Designing a minibinder against a Bacillales S1 motif protein

A phenylalanine that follows a pair of histidines in a loop is the landmark of this site on an S1 motif domain-containing protein from Bacillales. The binder is a miniprotein of 75 residues.

Target sequence: MRYLQDVQEPGMGTWYFEINEQGIAYRQIVIHDDGSIITSNRKHEQHHFMLAEHPLDPKEPYYEEINQDEFNRLWNQKLVSSAEQWNQTKSKFPVGASVKGYIEAFFPQGTLINLLTQNAVGLVDTALLESLTPVEWMYTGNRVVARVSGYDEINQWVCLAEAAVIGKK

Starting binder: MRRRRRLRPELKGNLLFIYELDDEGEVVGPIHRSRIKDKELYREDGEWVLTYTLPNGTEVTEVVVIDDADLDSFR

Predicted complex (target, then binder):
């Protein structure tokens, strides 16, 4: 992974990206001029999830490369504010539990599932979900059943297995 | 039956934001952000079509939903 800083025009904030070798963004941070921080792991109150859709080119002149520790410091600074809610989420969704939710976003890490409570976000492998799902049901809003398999502590996501789309919303 | 994404673009400087909409015009997906080099908005078959150029030179073409108040941003 490489880590980029992109200082935008005045009023647009400072943007940070974690990218793979193909330039695909896995995590994103926006720090606005007022100091507010938006991270890609959660739905923002005034916005949905935010992540760069198109591959980024680290050779572009407006990028400054930063190290992982600087990116993670900013990322973790924001996640402190949700740490208690995340602990409650893990208690509500123990490993092995059956869960229901709906498809909310398609990220490079997988398909993000709204778990209906506590703003909890589930993660399922998209290829596995597709293998069990009619193609015509792979849309945002469609209902999913799954089982908790673990936790992504970096993103505060509940990892899901045995997932299937059970129909339209 | 596959459904084409309904997209509303918003341009702020060279940053293109794309909002995914449902049939009622509500935002239902991630807000996508792209830095762009160039754009062109034109009318085709009764729809607005936005073509934009990514920093690597790739051109992307999308059918978009644009309010009349926003048209000047893309001209």
């Amino acid at each position: 992974m490489r880590y980029l800083q992109d200082v935008q025009e005045p009023g647009m904030g400072t943007w940070y990206f974690e990218i793979n070798e193909q330039g695909i963004a896995y995590r994103q941070i926006v720090i606005h001029d007022d100091g507010s921080i938006i991270t890609s792991n959660r739905k923002h109150e005034q916005h949905h999830f935010m992540l760069a859709e198109h591959p980024l080119d680290p050779k572009e002149p407006y990028y400054e490369e930063i190290n992982q520790d600087e990116f993670n410091r900013l990322w973790n600074q924001k996640l402190v504010s949700s740490a208690e809610q995340w602990n409650q989420t893990k208690s509500k969704f123990p490993v092995g539990a059956s869960v229901k939710g709906y498809i909310e976003a398609f990220f490079p890490q997988g398909t993000l599932i709204n778990l209906l409570t506590q703003n909890a976000v589930g993660l399922v492998d998209t290829a596995l979900l597709e293998s069990l799902t009619p193609v015509e049901w792979m849309y945002t809003g469609n209902r999913v059943v799954a089982r908790v398999s673990g936790y992504d502590e970096i993103n505060q996501w509940v990892c899901l297995a045995e997932a299937a789309v059970i129909g339209k919303k | 039956m596959r459904r084409r994404r309904r997209l509303r673009p918003e341009l702020k400087g060279n940053l293109l934001f794309i909002y995914e909409l449902d049939d009622e015009g509500e935002v239902v997906g991630p807000i996508h952000r792209s830095r762009i080099k160039d754009k062109e908005l034109y009318r085709e078959d009764g729809e607005w079509v936005l073509t934009y150029t990514l920093p690597n030179g790739t051109e992307v073409t999308e059918v978009v939903v644009i309010d009349d108040a926003d048209l000047d941003s893309f001209r």

All structures, contacts and effects on binding here are computed predictions, and none has been measured. Each variant applies its swaps to the running best, initially the starting binder, and is compared with it. Swaps always refer to binder residues.

1. Q: Should V28N/R33L go forward for affinity maturation? A: It is optional; predicted binding is about the same, and the running best stays. Loop position 28 only grazes the target with either side chain. On strand 3, leucine gives up R33's salt bridge to target D6 and hydrogen bond to target Q8, but still rests against target W15. Those polar links may therefore be dispensable.

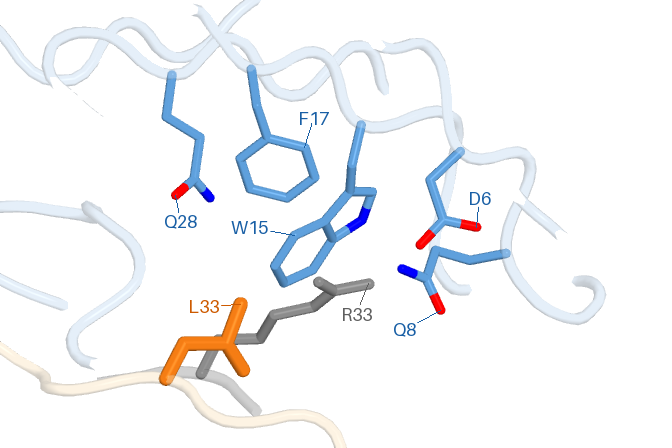
R33L near target D6, Q8 and W15, with the old side chain in gray, the new one in orange and target residues in blue. Each close-up shows one of several predicted models, with close polar atoms joined by dashes; the text goes by what most predictions agree on, which may be fewer bonds.

2. Q: Is it correct that R2Y/L54H outperforms the running best? A: No; it is predicted to underperform and is dropped. Binder R2, in the N-terminal loop, only brushes target Y139, while binder L54 on strand 5 lies against target H54. The variant cannot be placed reliably. A polar ring may replace leucine's nonpolar contact poorly, though neither swap is tested alone.

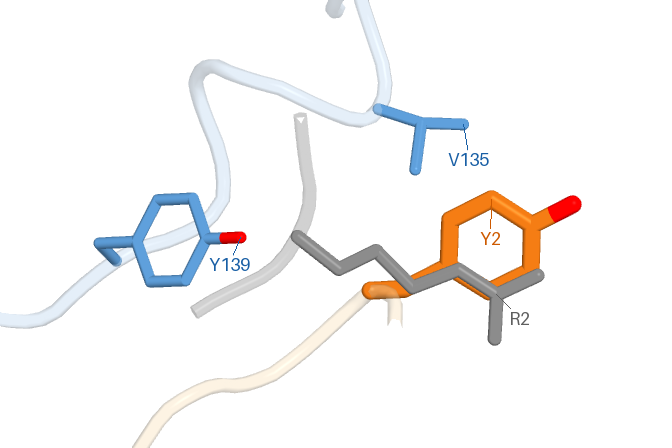
R2Y laid onto the earlier design's pose, near target V135 and Y139.

3. Q: Does R4P/P30A strengthen or weaken the complex? A: It strengthens the modelled complex and becomes the running best. Loop position 4 goes from no steady contact to a light touch on target Y139. On strand 3, alanine keeps P30's contact with target F49 but loses target A105 and F107. Binder I31 gains contact with target H48 and a backbone hydrogen bond with target L51, while binder R33 loses its bond to target Q8. Removing proline may let the strand pair more fully, although R4P could share the credit.

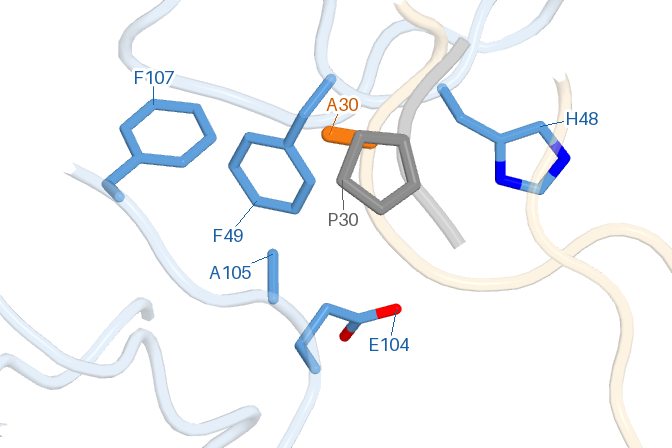
P30A beside target F49, A105 and F107.

4. Q: Is V27L/R35N deleterious to binding? A: Yes, severely so in the prediction, and it is discarded. Binder V27 sits in a loop against target H48. Binder R35, on strand 3, forms a salt bridge with target D6, hydrogen-bonds to Q8 and leans on Y62. No dependable pose emerges afterward. Short, neutral asparagine cannot make that bridge, but leucine's extra bulk may also contribute.

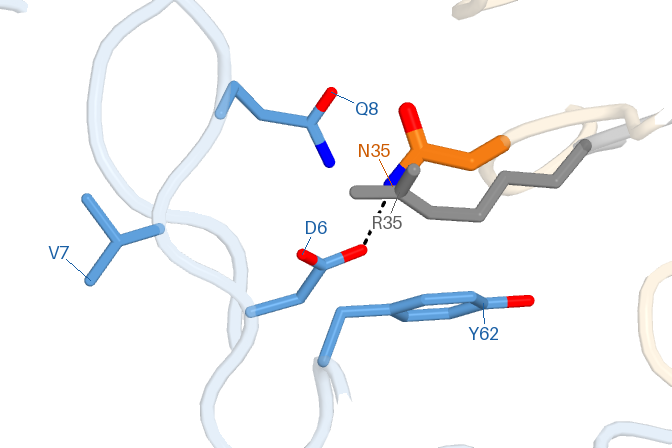
R35N with target D6, Q8 and Y62.

5. Q: After F17H, does the binder attach better than before? A: No; it is expected to attach far less well, so phenylalanine stays. Binder F17, on strand 2, nestles against target M12 and W15, and with histidine the complex has no trustworthy arrangement. This lone swap suggests that the methionine and tryptophan need a nonpolar partner, which a smaller, polar ring cannot supply.

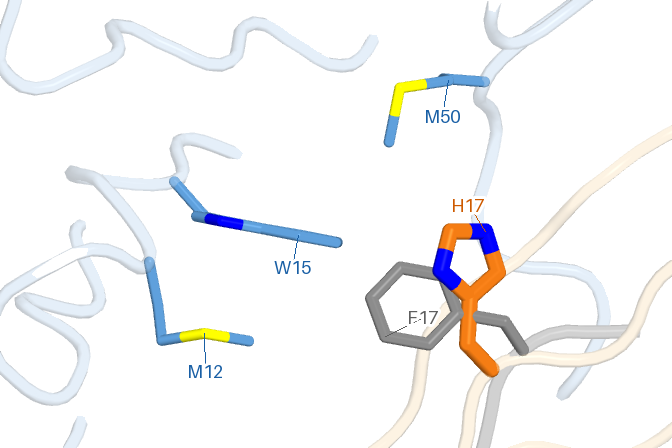
F17H near target M12, W15 and M50.

6. Q: Should M1N/G29P go forward for affinity maturation? A: No; it greatly undermines predicted binding. Binder M1 skims target E130 and V135, and G29, in the loop before strand 3, lies lightly against target H48, F49 and nearby residues. The variant's placement is uncertain. Proline restricts the backbone and lacks an amide hydrogen, which could disturb the approach to the strand, but M1N may play a part.

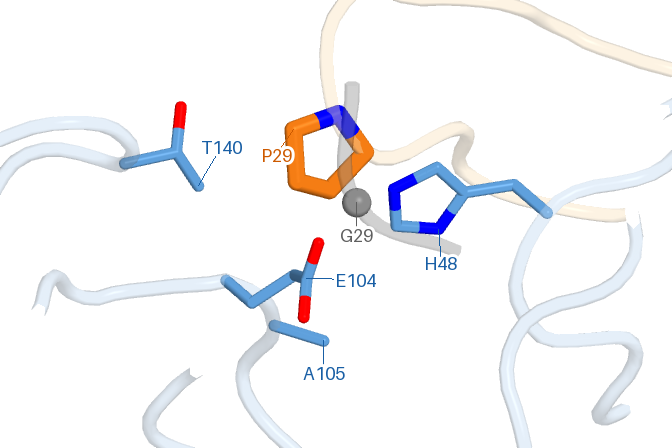
G29P among target H48, E104, A105 and T140.

7. Q: Is it correct that R5L/E24M outperforms the running best? A: No; its computed binding is weaker, and it is set aside. Both positions are in loops: binder R5 forms a salt bridge with target E53, whereas E24 has no lasting target contact. The variant finds no reliable pose. Losing the charge pair is the likelier cause, since leucine offers a glutamate no polar partner.

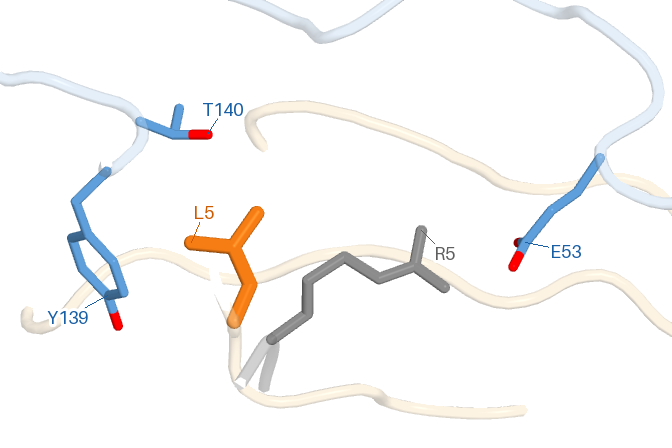
R5L laid onto the earlier design's pose, near target E53, Y139 and T140.

8. Q: Does R2Y/R33H strengthen or weaken the complex? A: It is predicted to do neither, so the running best stands. Binder R2 by now touches target F106 and pairs with E130, whereas tyrosine merely brushes target E136 and Y139. Histidine at 33 loses the bridge to target D6 but keeps W15, adds contacts with target F17, Q28 and A52, and hydrogen-bonds to Q28 and the backbone of A52 and E53. Binder L15 also reaches target W15. Gains may offset losses, and the tolerance of R2Y here casts more suspicion on L54H in variant 2.

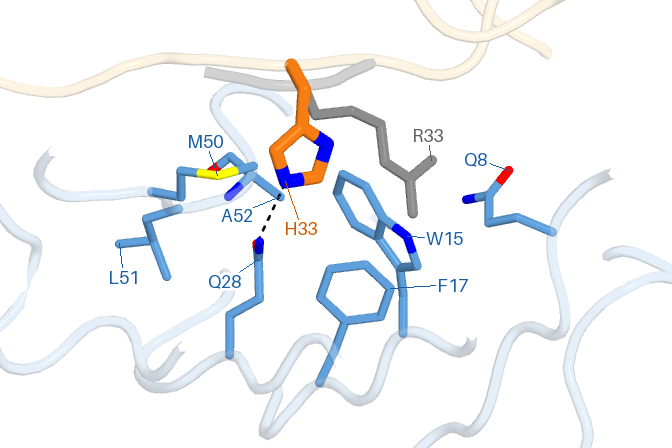
R33H with target W15, F17, Q28 and A52.

9. Q: Is A30F deleterious to binding? A: Yes, in the prediction, and alanine is retained. Binder A30 fits against target F49, but with phenylalanine the binder cannot be positioned with confidence. Two aromatic rings can pair well, yet here the larger side chain probably crowds a strand that runs close to the target's backbone.

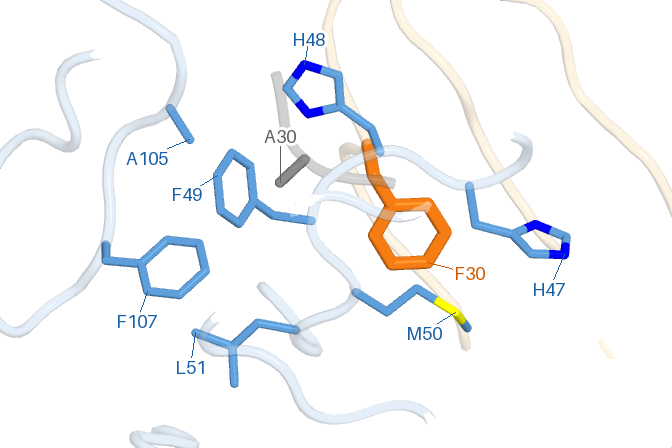
A30F near target F49, A105 and F107.

10. Q: After D22E/N56E, does the binder attach better than before? A: No; modelled attachment is far poorer, and neither swap is kept. Both lie in loops, where binder D22 has no steady target partner and N56 just reaches target E60. The new pose is unreliable. A glutamate at 56 might repel target E60, but such sparse contacts do not explain so large a loss.

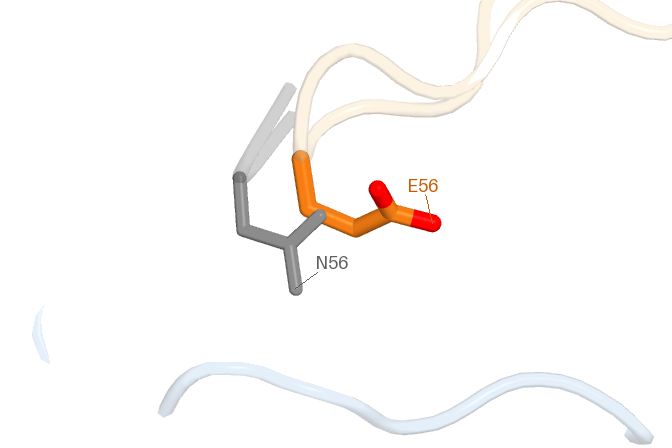
N56E, with no target residue close enough to be drawn.

11. Q: Should H32F go forward for affinity maturation? A: No; predicted binding falls sharply. Binder H32, on strand 3, hydrogen-bonds to the backbone of target L51 and rests against target E53. Phenylalanine yields no convincing pose. It keeps a flat ring but has no nitrogen for hydrogen bonding, suggesting that this position needs histidine's polarity.

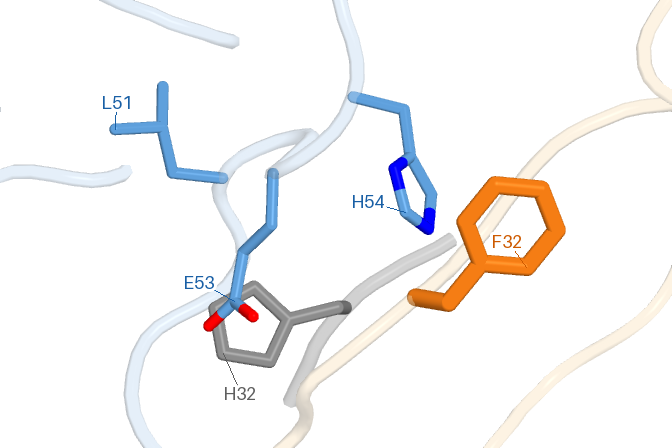
H32F beside target L51, E53 and H54.

12. Q: Is it correct that V28A outperforms the running best? A: Yes; it does so in the prediction and becomes the new running best. Binder V28 presses on target T140, while alanine only skirts T140 and E104. The contacts do not explain the gain, though a smaller residue may let the loop settle more easily. Asparagine here, alongside R33L, brought no predicted benefit.

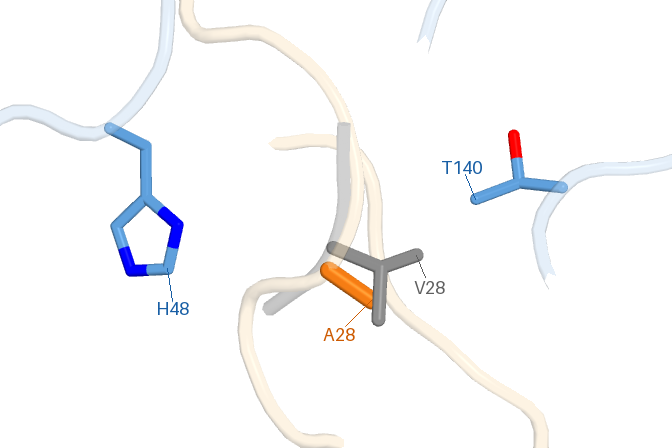
V28A near target H48 and T140.

13. Q: Does R3Y/I31T strengthen or weaken the complex? A: It greatly strengthens the modelled complex, and both swaps are carried forward. Loop residue R3 touches target Y139 but sits near the like charge of target K168. Tyrosine removes that likely repulsion and lies against target F106, M138 and Y139. On strand 3, threonine loses I31's contact with target H48 and adds a hydrogen bond to the backbone of target H47. It keeps the contacts with target H47 and M50 and the backbone pairing with F49 and L51. Binder G29 also gains a backbone bond with target F49. Both swaps look helpful, but their shares cannot be separated.

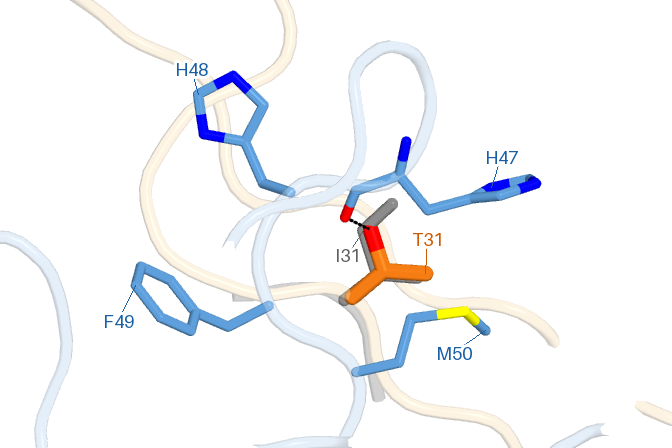
I31T with target H47, H48, F49 and M50.

14. Q: Is S34V/G46D deleterious to binding? A: Yes; computed binding declines, and the variant is dropped. On strand 3, valine turns S34's light touch on target H54 into firmer contact, while loop position 46 has no steady target contact either way. Binder Y3 trades target Y139 for a hydrogen bond to E130, and binder E62 comes near the like charge of target E53. These shifts, or the loss of a flexible glycine, may outweigh the added packing.

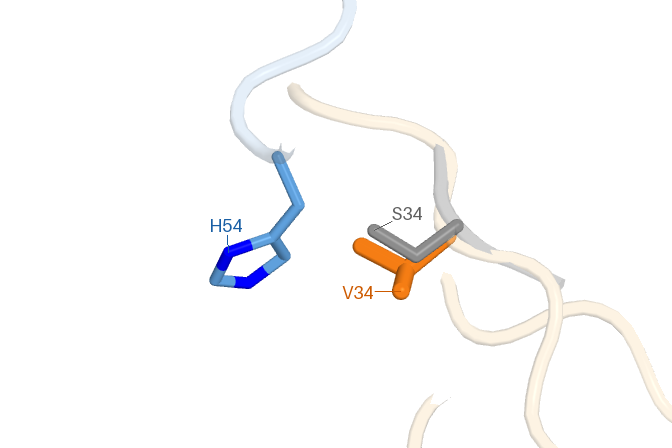
S34V beside target H54.

15. Q: After F17H/A69S, does the binder attach better than before? A: No; it is expected to attach much less well, and the running best remains. Binder F17 still lies against target M12 and W15, whereas A69, in helix 1, makes no regular target contact. The variant has no dependable pose. Since F17H alone caused a similarly large predicted loss, it is the probable cause.

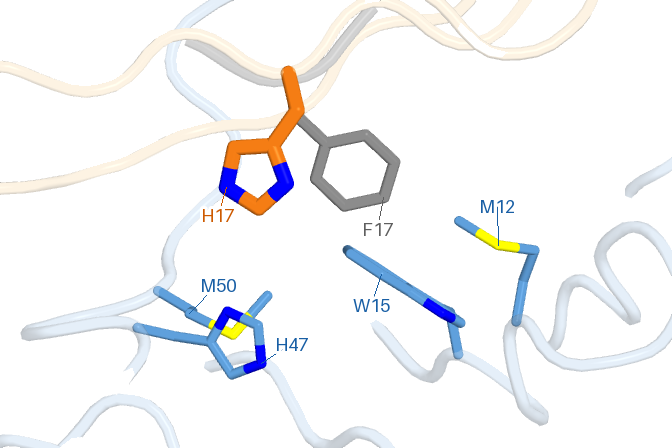
F17H with target M12, W15, H47 and M50.

The overall best is variant 13, which carries R3Y/R4P/V28A/P30A/I31T. It is predicted to bind far better than the starting binder, with a confidently modelled interface.

Final binder: MRYPRRLRPELKGNLLFIYELDDEGEVAGATHRSRIKDKELYREDGEWVLTYTLPNGTEVTEVVVIDDADLDSFR

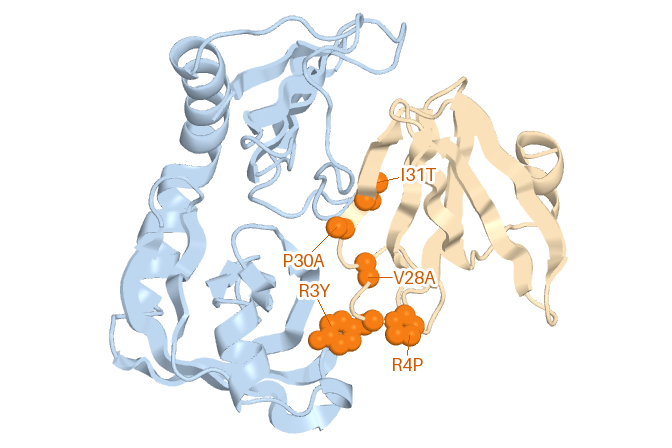
The whole final complex, with the target in pale blue, the binder in pale orange and side chains that differ from the start as orange spheres.

The predictions favor a binder whose backbone pairs with target F49 and L51. Along that stretch they favor alanine at binder position 28, glycine at 29, a small residue at 30, threonine at 31 and a hydrogen-bonding histidine at 32. On the flanks, they favor phenylalanine at binder position 17 against target M12 and W15, and tyrosine at 3 against target F106, M138 and Y139. Binder R5 and R35, paired with target E53 and D6, and binder L54, against target H54, also look worth keeping, while positions 2 and 33 seem more forgiving.

The clearest things to avoid are histidine at binder position 17 and phenylalanine at 30 or 32, each predicted to weaken binding on its own. Evidence from paired swaps, which is less direct, also argues against proline at 29 and against bringing like charges together across the interface.